# Tuning a minibinder against a GIY-YIG domain-containing protein

The target is a GIY-YIG domain-containing protein from Cyanophyceae.

Target sequence: MTEFIDPFKLPYVDLLDRKNLPNCPAIYFAIDSQNRVLYVGQATNLATRWKNHRRVYQLQEINKDSLVRIAWQPWTLEDLSEAERYFINNSKKDLK

Starting minibinder sequence: QIPYFKEPSKKEAKESIDKIVKIIEKRAKSGDPEIVKEFAENLSNFLLESYEKNGLLLIDLDDD

Backbone model:
Amino acid sequence: MTEFIDPFKLPYVDLLDRKNLPNCPAIYFAIDSQNRVLYVGQATNLATRWKNHRRVYQLQEINKDSLVRIAWQPWTLEDLSEAERYFINNSKKDLK
Amino acid sequence: QIPYFKEPSKKEAKESIDKIVKIIEKRAKSGDPEIVKEFAENLSNFLLESYEKNGLLLIDLDDD
Repeated sequence: MTEFIDPFKLPYVDLLDRKNLPNCPAIYFAIDSQNRVLYVGQATNLATRWKNHRRVYQLQEINKDSLVRIAWQPWTLEDLSEAERYFINNSKKDLK
Repeated sequence: QIPYFKEPSKKEAKESIDKIVKIIEKRAKSGDPEIVKEFAENLSNFLLESYEKNGLLLIDLDDD
């Protein structure tokens, strides 16, 4: 089964860099540096969703004490190729 | 705990998990039903285990 991927191994951006999230439908996870899952959601466009996410202020407060990252998995098979190209083009994610 | 996240009860956490799982199942309507069902089961198990181990989960899952 290739649909579910361990959220701790998903590609991610730091909360402060959320503008770099891809324009694809996805399930996403807000996770802190202790691997606590703070929030789970889905979006039809991940980048748009996180521009003014209703929880961003709560997550920013947590981010002060425990670095928060936004991890995502593209959910529809039709959108996997776009997300894969985003991963390839953002090799900085591998420097974690 | 985390200052702006009030820890939900176990019942509230399960309801939130079920809600996001159903939204994801709905969005995967073009996929294979067996693959969607396996994904939903794995996601639900992951979220429940994370809640049980760390005591933290989702307050609001309505993200469309």

All structures and effects on binding here are computed rather than measured, and reflect how a predictive model judges the interface.

## The binder's helices and flanking positions

The first variant carries I20V in the binder's first helix, where isoleucine only grazes target V40 and Q42. The modelled interaction is about the same, so the starting design remains the incumbent. Valine has no steady target contact, and binder I2 and Y4 lose touch with target R36 and E61, respectively. The isoleucine probably contributes too little for the loss of one carbon to matter.

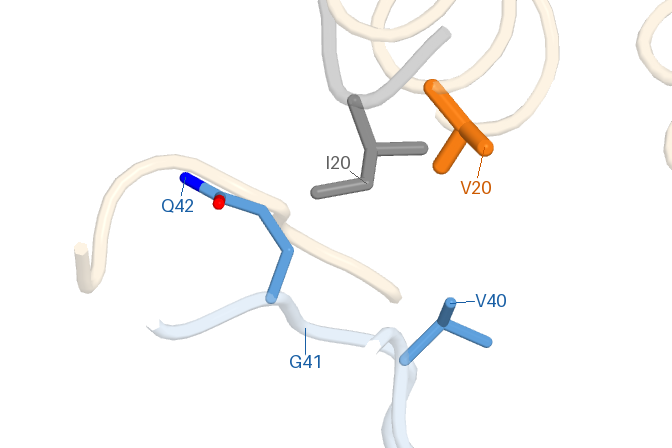
Binder I20V, with the old side chain in gray, the new one in orange, and target V40, G41 and Q42 in blue. In every panel, a dashed line is a polar contact in that particular model; only those that persist from model to model count as bonds in the text.

Next come F46Y, I59E and D64W together. Binder F46, in the second helix, rests against target F4, P7, F8 and V37. Binder I59, in the strand, has no steady partner, and the terminal D64 brushes target Q42 and T44. This variant is a far poorer predicted binder. It cannot be placed reliably on the target, and this comparison alone does not separate the three changes.

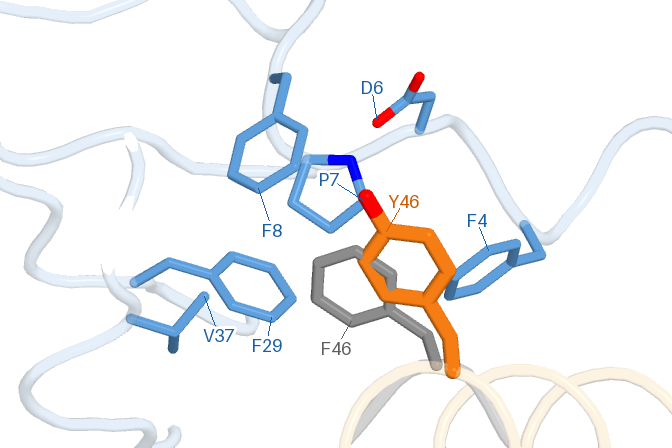
Binder F46Y, overlaid on the earlier pose, with target F4, P7, F8 and V37.

Another variant combines R27L, I35R and N42V. In the binder's first helix, R27 lies against target Q42 and hydrogen-bonds to it; in the second, I35 has no steady contact and N42 touches target F4. The calculation strongly disfavors the combination and finds no dependable binding arrangement. Leucine cannot keep the side-chain hydrogen bond, but either of the other changes could also be responsible.

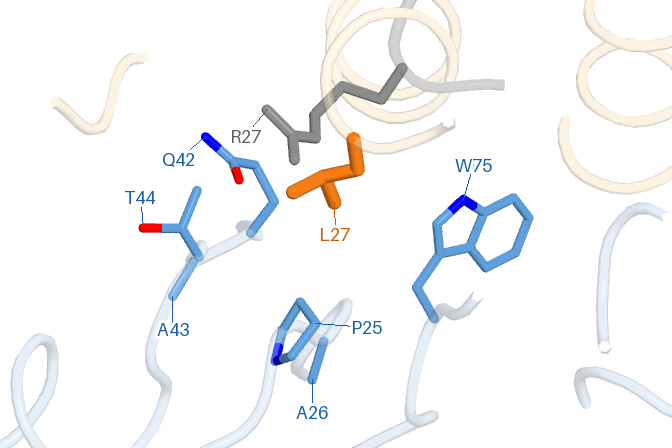
Binder R27L near target Q42, T44 and W75.

F46Y now appears alone, adding a hydroxyl to the ring that meets target F4, P7, F8 and V37. The modelled interaction gets much weaker, and the binder's placement is uncertain. This change is therefore enough to cause a loss like that of the earlier variant containing it. The target patch is nonpolar and probably offers the hydroxyl neither room nor a hydrogen-bond partner.

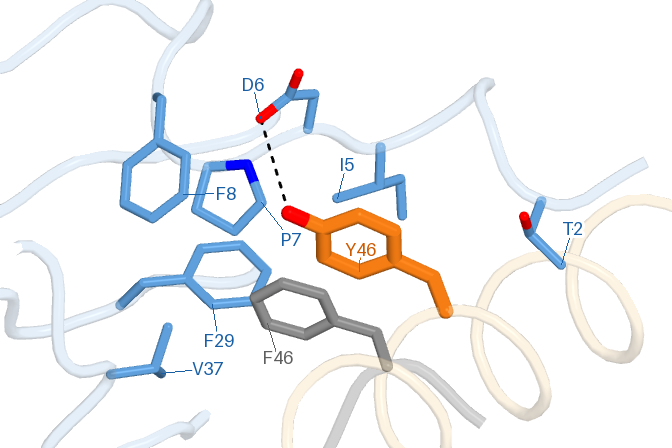
Binder F46Y among target P7, F8, F29 and V37.

L43R alters the second helix one turn earlier, where leucine contacts target F4, I27 and F29. The variant is predicted to bind far more weakly, and no trustworthy complex emerges. A likely reason is the cost of taking a charged group out of water and burying it among hydrophobic side chains.

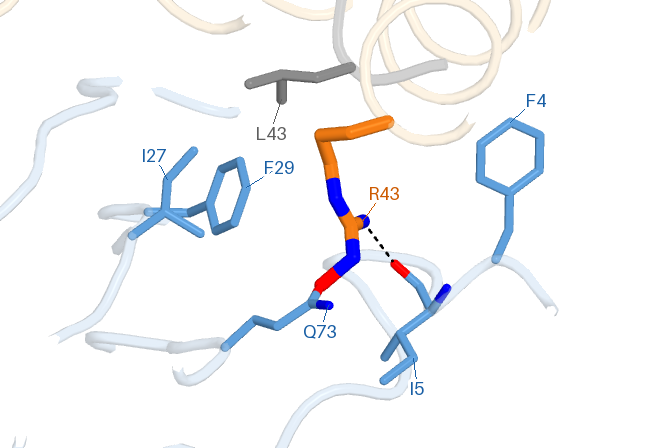
Binder L43R with target F4, I27, F29 and Q73.

Next door, N42W replaces a small amide touching target F4 with a bulky indole. The result is a poorer predicted binder, with no reliable placement from which to read new contacts. Tryptophan may be too large for this spot, even with an aromatic neighbor available.

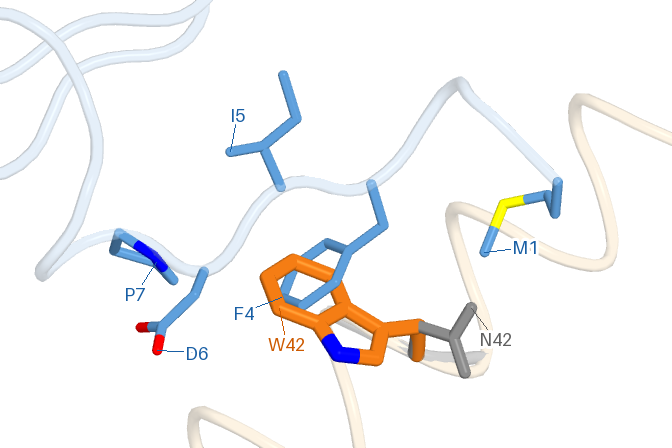
Binder N42W, overlaid on the earlier pose, near target M1, F4 and P7.

I35K puts lysine early in the second helix, in place of an isoleucine with no steady target contact. The calculation favors it, and it becomes the incumbent. Lysine has no steady partner either, and binder I2 loses contact with target R36, so the contacts do not explain the gain. A charged side chain may suit an exposed position, although that is only a guess.

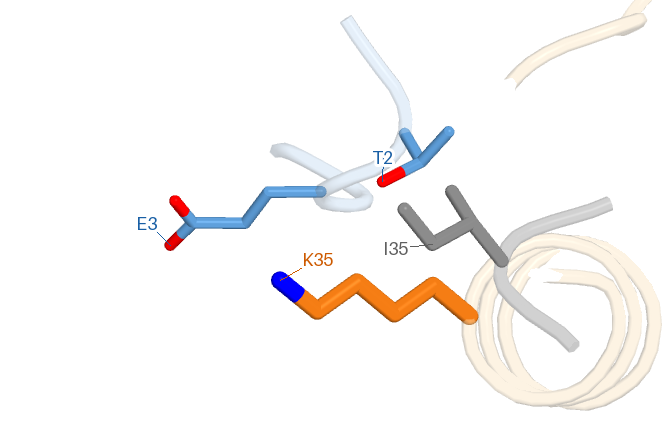
Binder I35K near target T2 and E3.

On this new background, F46G removes the ring that sits against target F4, P7, F8 and V37. The modelled interaction gets far weaker, leaving the binder without a well-defined position. Glycine probably leaves the nonpolar patch uncovered and may also loosen the helix. Taken with the tyrosine result, this suggests a site closely matched to phenylalanine.

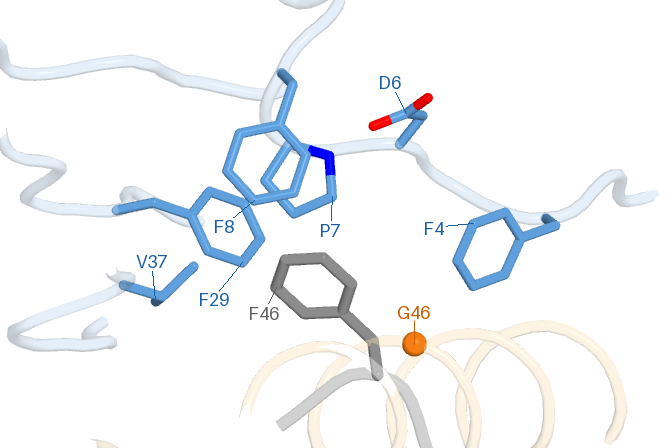
Binder F46G facing target F4, P7, F8 and V37.

## The strand, the loops and their helical neighbors

D62S changes the binder's C-terminal loop, where aspartate forms a salt bridge with target R54. Predicted binding is essentially unchanged, and the incumbent stays. Serine instead hydrogen-bonds to target R49, so one polar interaction may be standing in for another.

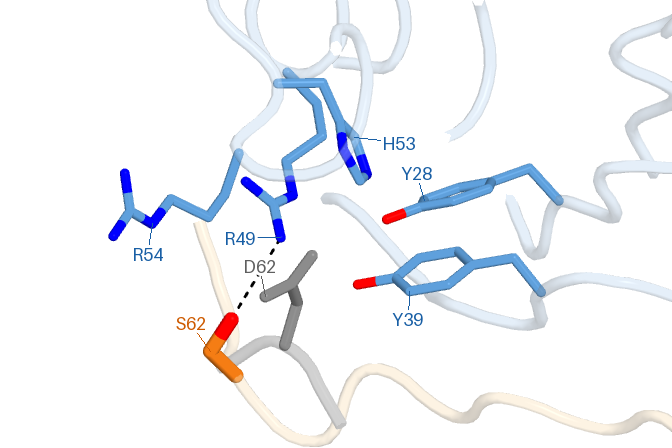
Binder D62S near target R49, H53 and R54.

The next variant makes Y4F, L58E and I59V. In the binder's N-terminal loop, Y4 has a backbone hydrogen bond to target Q58 and touches target E61. In the strand, L58 leans on target R55, while I59 only skims target L38 and V40. The variant is predicted to bind more tightly, and all three changes carry forward.

Binder E58 now forms a salt bridge with target R55, lies against target Y39, and pairs its backbone with those of target L38 and V40. Binder F4 contacts target Q58, V59 meets target V40, and binder D60 gains a hydrogen bond to target Y28. Charge matching and strand pairing plausibly explain the gain, though no change is tested alone.

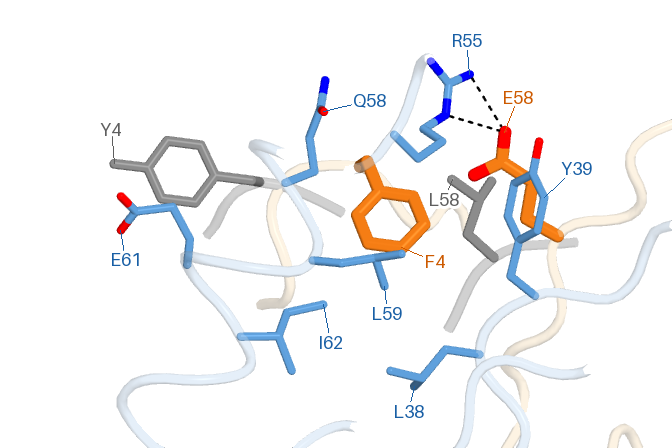
Binder L58E and Y4F with target L38, Y39, R55 and Q58.

K35S, F46N and D63N follow. In the incumbent, K35 touches target T2, F46 still covers target F4, P7, F8 and V37, and the tail residue D63 just reaches target Q42. This set is heavily disfavored by the calculation, which cannot settle the binder on the target. Given the other results at position 46, placing a small polar amide on the nonpolar patch is the leading suspect.

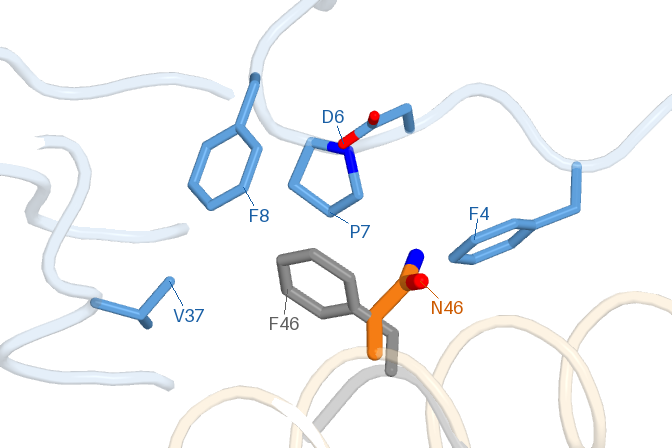
Binder F46N, overlaid on the earlier pose, with target F4, P7, F8 and V37.

R27K, G31Q and D64Q span the first helix, the loop after it and the C terminus. Beforehand, binder R27 hydrogen-bonds to target Q42 and contacts target W75, G31 grazes target E78, and D64 rests on target A43. The modelled interaction gets stronger, making this the incumbent.

Binder K27 keeps the bond to target Q42 but gives up target W75. Binder Q31 hydrogen-bonds to the backbone of target M1 and T76 and touches target D79, while Q64 makes backbone hydrogen bonds with target T44. The added bonds may secure the edges of the interface, but the credit belongs to the set.

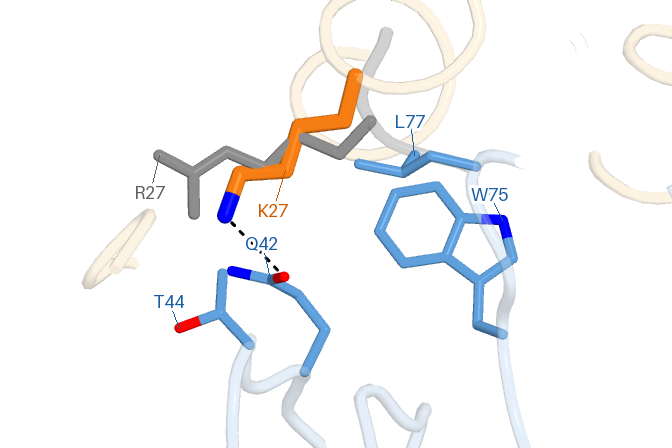
Binder R27K beside target Q42, T44 and W75.

Then come I2V, K27G and K35R. Binder I2, in the N-terminal loop, touches target I62; K27 hydrogen-bonds to target Q42; and K35 has only a glancing contact with target M1. The variant is predicted to bind more weakly. Binder V2 has no steady partner, G27 merely brushes target L80, and R35 skims target M1 and T2. Binder F4 gains target R55 and L59, but binder I20 and I23 lose their contacts along target V40 to Q42. Glycine may loosen the first helix's hold, though the shorter valine could also contribute.

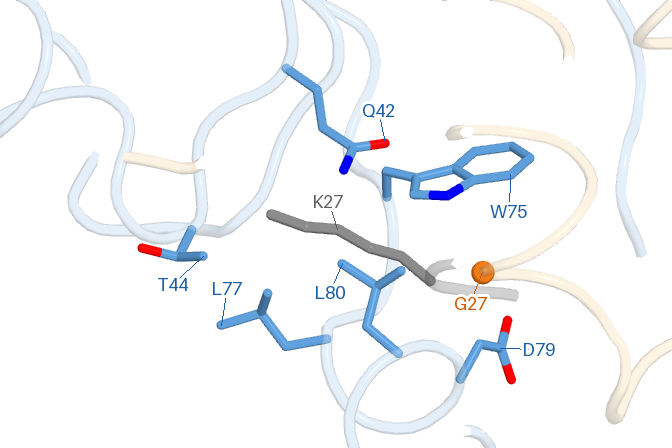
Binder K27G with target Q42, W75 and L80.

## Around the target's strands

F4Y, I20P and Q31H are made together. Binder F4 contacts target Q58, and I20 now sits on target V40 and G41. Binder Q31 bonds to the backbone of target M1 and T76 and touches target D79. This is a much poorer predicted binder, and its position on the target shifts.

Neither Y4 nor P20 of the binder holds a steady contact, although H31 hydrogen-bonds to target T76 and D79. Binder E58 and D60 gain salt bridges with target R54, while binder I23, V59 and D60 lose their links to target Q42, V40 and Y28, respectively. Proline lacks the backbone NH that a helix needs, so distortion of the first helix is a plausible but unisolated cause.

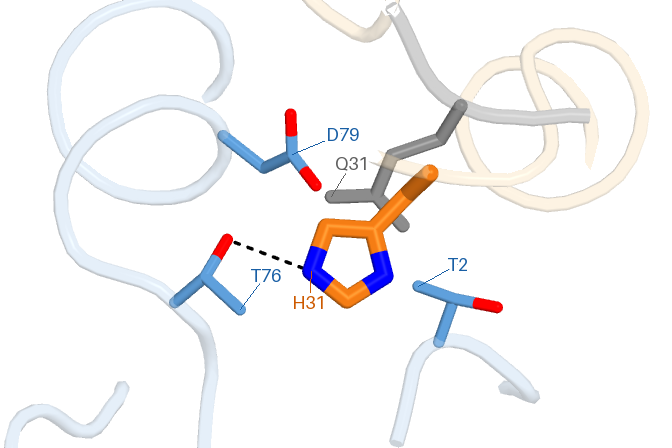
Binder Q31H with target T2, T76 and D79, the old binder overlaid on the new pose.

I20F changes that helix position alone, replacing the isoleucine on target V40 and G41. The variant is a better predicted binder and takes over as incumbent. The ring keeps both contacts and extends to target I27 and Q42. Binder I24 gains contact with target Q42 and a backbone hydrogen bond to target W75, and binder Q31 meets target T2. Because target G41 has no side chain, it probably leaves a hollow that phenylalanine fills better than isoleucine or valine.

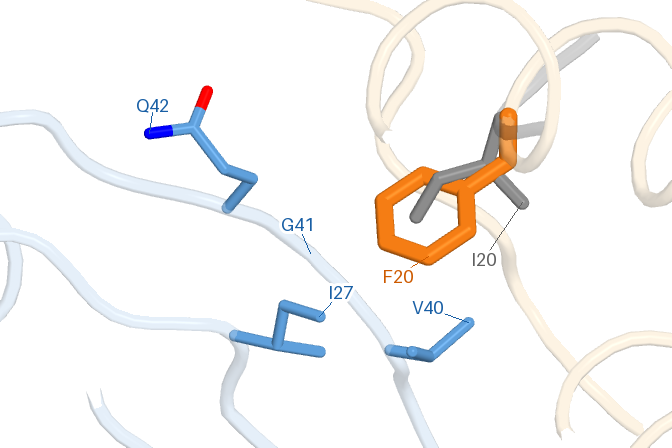
Binder I20F against target I27, V40, G41 and Q42.

K35I, L43G and L47R all fall in the second helix. Binder K35 lightly touches target T2, L43 lies against target F4 and F29, and L47 covers target V40. The modelled interaction gets much weaker, with no credible placement for the binder. Removing one leucine and putting a charge in place of the other probably disrupts the hydrophobic face. The return to isoleucine at position 35 also undoes a favored change.

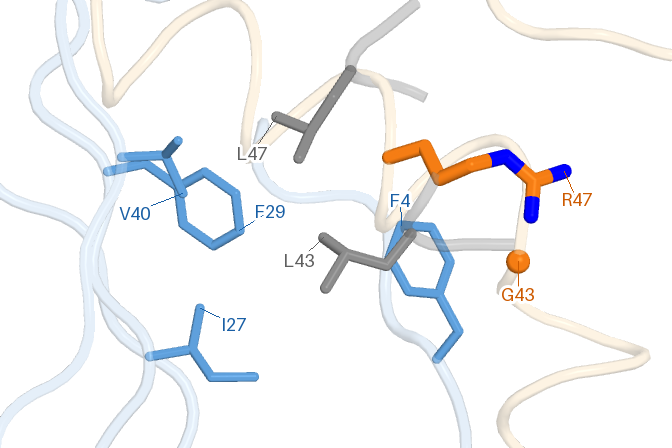
Binder L43G and L47R, overlaid on the earlier pose, with target F4, I27, F29 and V40.

L57Y sits in the loop just before the binder's strand, where leucine contacts target V37. The calculation disfavors it. Tyrosine pairs its backbone with target V37 and touches target L38, while binder L56 switches from target L38 to V37. Farther away, binder Q31 and V36 gain target M1, but Q31 leaves target T2 and binder I24 loses its hydrogen bond to target W75. The larger ring may force a rearrangement that costs more than the new bond returns.

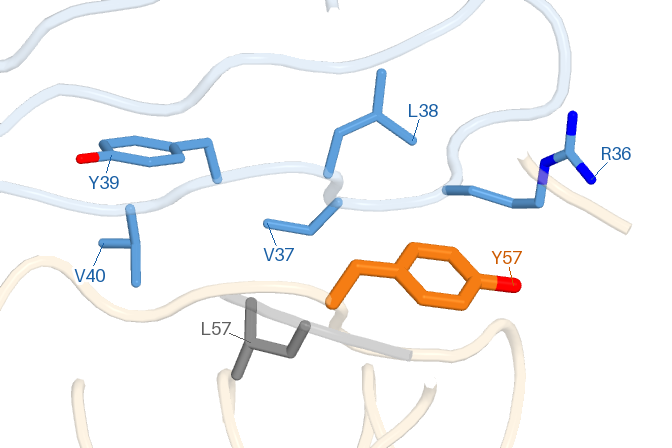
Binder L57Y alongside target R36, V37 and L38.

In the tail, D63T replaces an aspartate that hardly reaches target Q42. The modelled interaction stays about level, and the change is not kept. Threonine brushes target Q42 and T44, and binder Q64 gains a backbone hydrogen bond to target T44. This position seems too peripheral for the swap to matter.

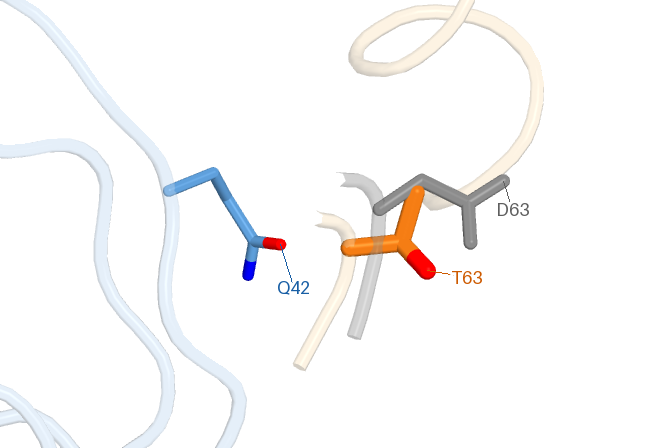
Binder D63T near target Q42.

Another variant joins F4R, F39M and D60Y. Binder F4 touches target Q58, and F39, in the second helix, contacts target E3, F4, I27, Q73 and W75. In the strand, binder D60 hydrogen-bonds to target Y28 and Y39, pairs with the backbone of target V40, and forms a salt bridge with target R49. The variant is predicted to bind far more weakly.

Binder R4 only grazes target Q58, and M39 contacts just the target's N-terminal stretch, M1 to F4. Binder Y60 keeps the backbone pairing and lies against target Y39, R49 and R54, but the salt bridge and side-chain hydrogen bonds are gone. Elsewhere, binder F5 and K27 gain contacts while I2 and I24 lose some. Losing the ring at 39 and the charge at 60 may both matter, in unknown shares.

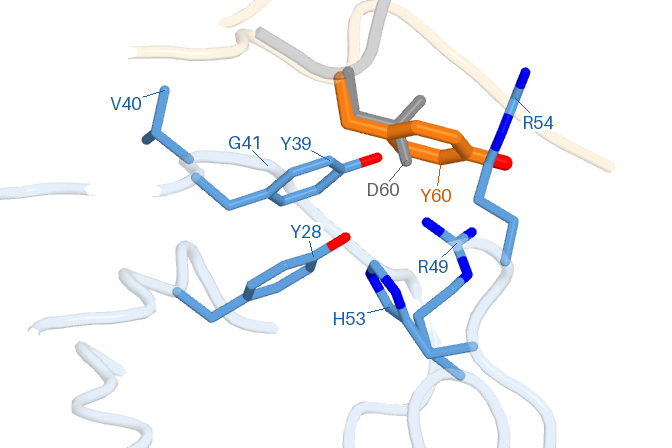
Binder D60Y with target Y28, Y39, V40, R49 and R54.

## The whole interface

The best design overall is the incumbent established by I20F, a far better predicted binder than the start, with a confidently modelled interface. It carries Y4F, I20F, R27K, G31Q, I35K, L58E, I59V and D64Q.

Final sequence: QIPFFKEPSKKEAKESIDKFVKIIEKKAKSQDPEKVKEFAENLSNFLLESYEKNGLLEVDLDDQ

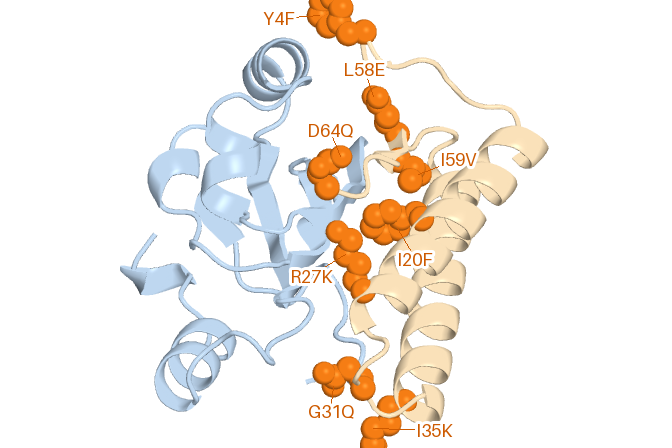
The final complex, with the target in pale blue, the binder in pale orange, and side chains that differ from the start as orange spheres.

The predictions favor a hydrophobic face on the binder's second helix. Binder F46 covers target F4, P7, F8, F29 and V37, with L43 beside it on target F4 and F29. Binder F39 and L47 extend that face, though they are changed only in combinations. On the first helix, phenylalanine at position 20 is favored over isoleucine for covering the target strand around G41.

Along the binder's strand, the favored designs pair backbones with target L38 and V40 and offer acidic side chains to arginines: binder E58 to target R55, and binder D60 to target R49. At the edges they carry polar residues, with binder K27 bonding to target Q42 and glutamines at 31 and 64. Support for these strand and edge features comes from grouped changes. Lysine at binder position 35 is favored on its own, without a clear structural reason.

The calculations tolerate serine at binder position 62 and threonine at 63. They argue against adding a hydroxyl to the ring at 46 or removing that ring, against arginine at 43, and against bulky aromatics at 42 and 57. With less certainty, they also disfavor proline or glycine in the first helix.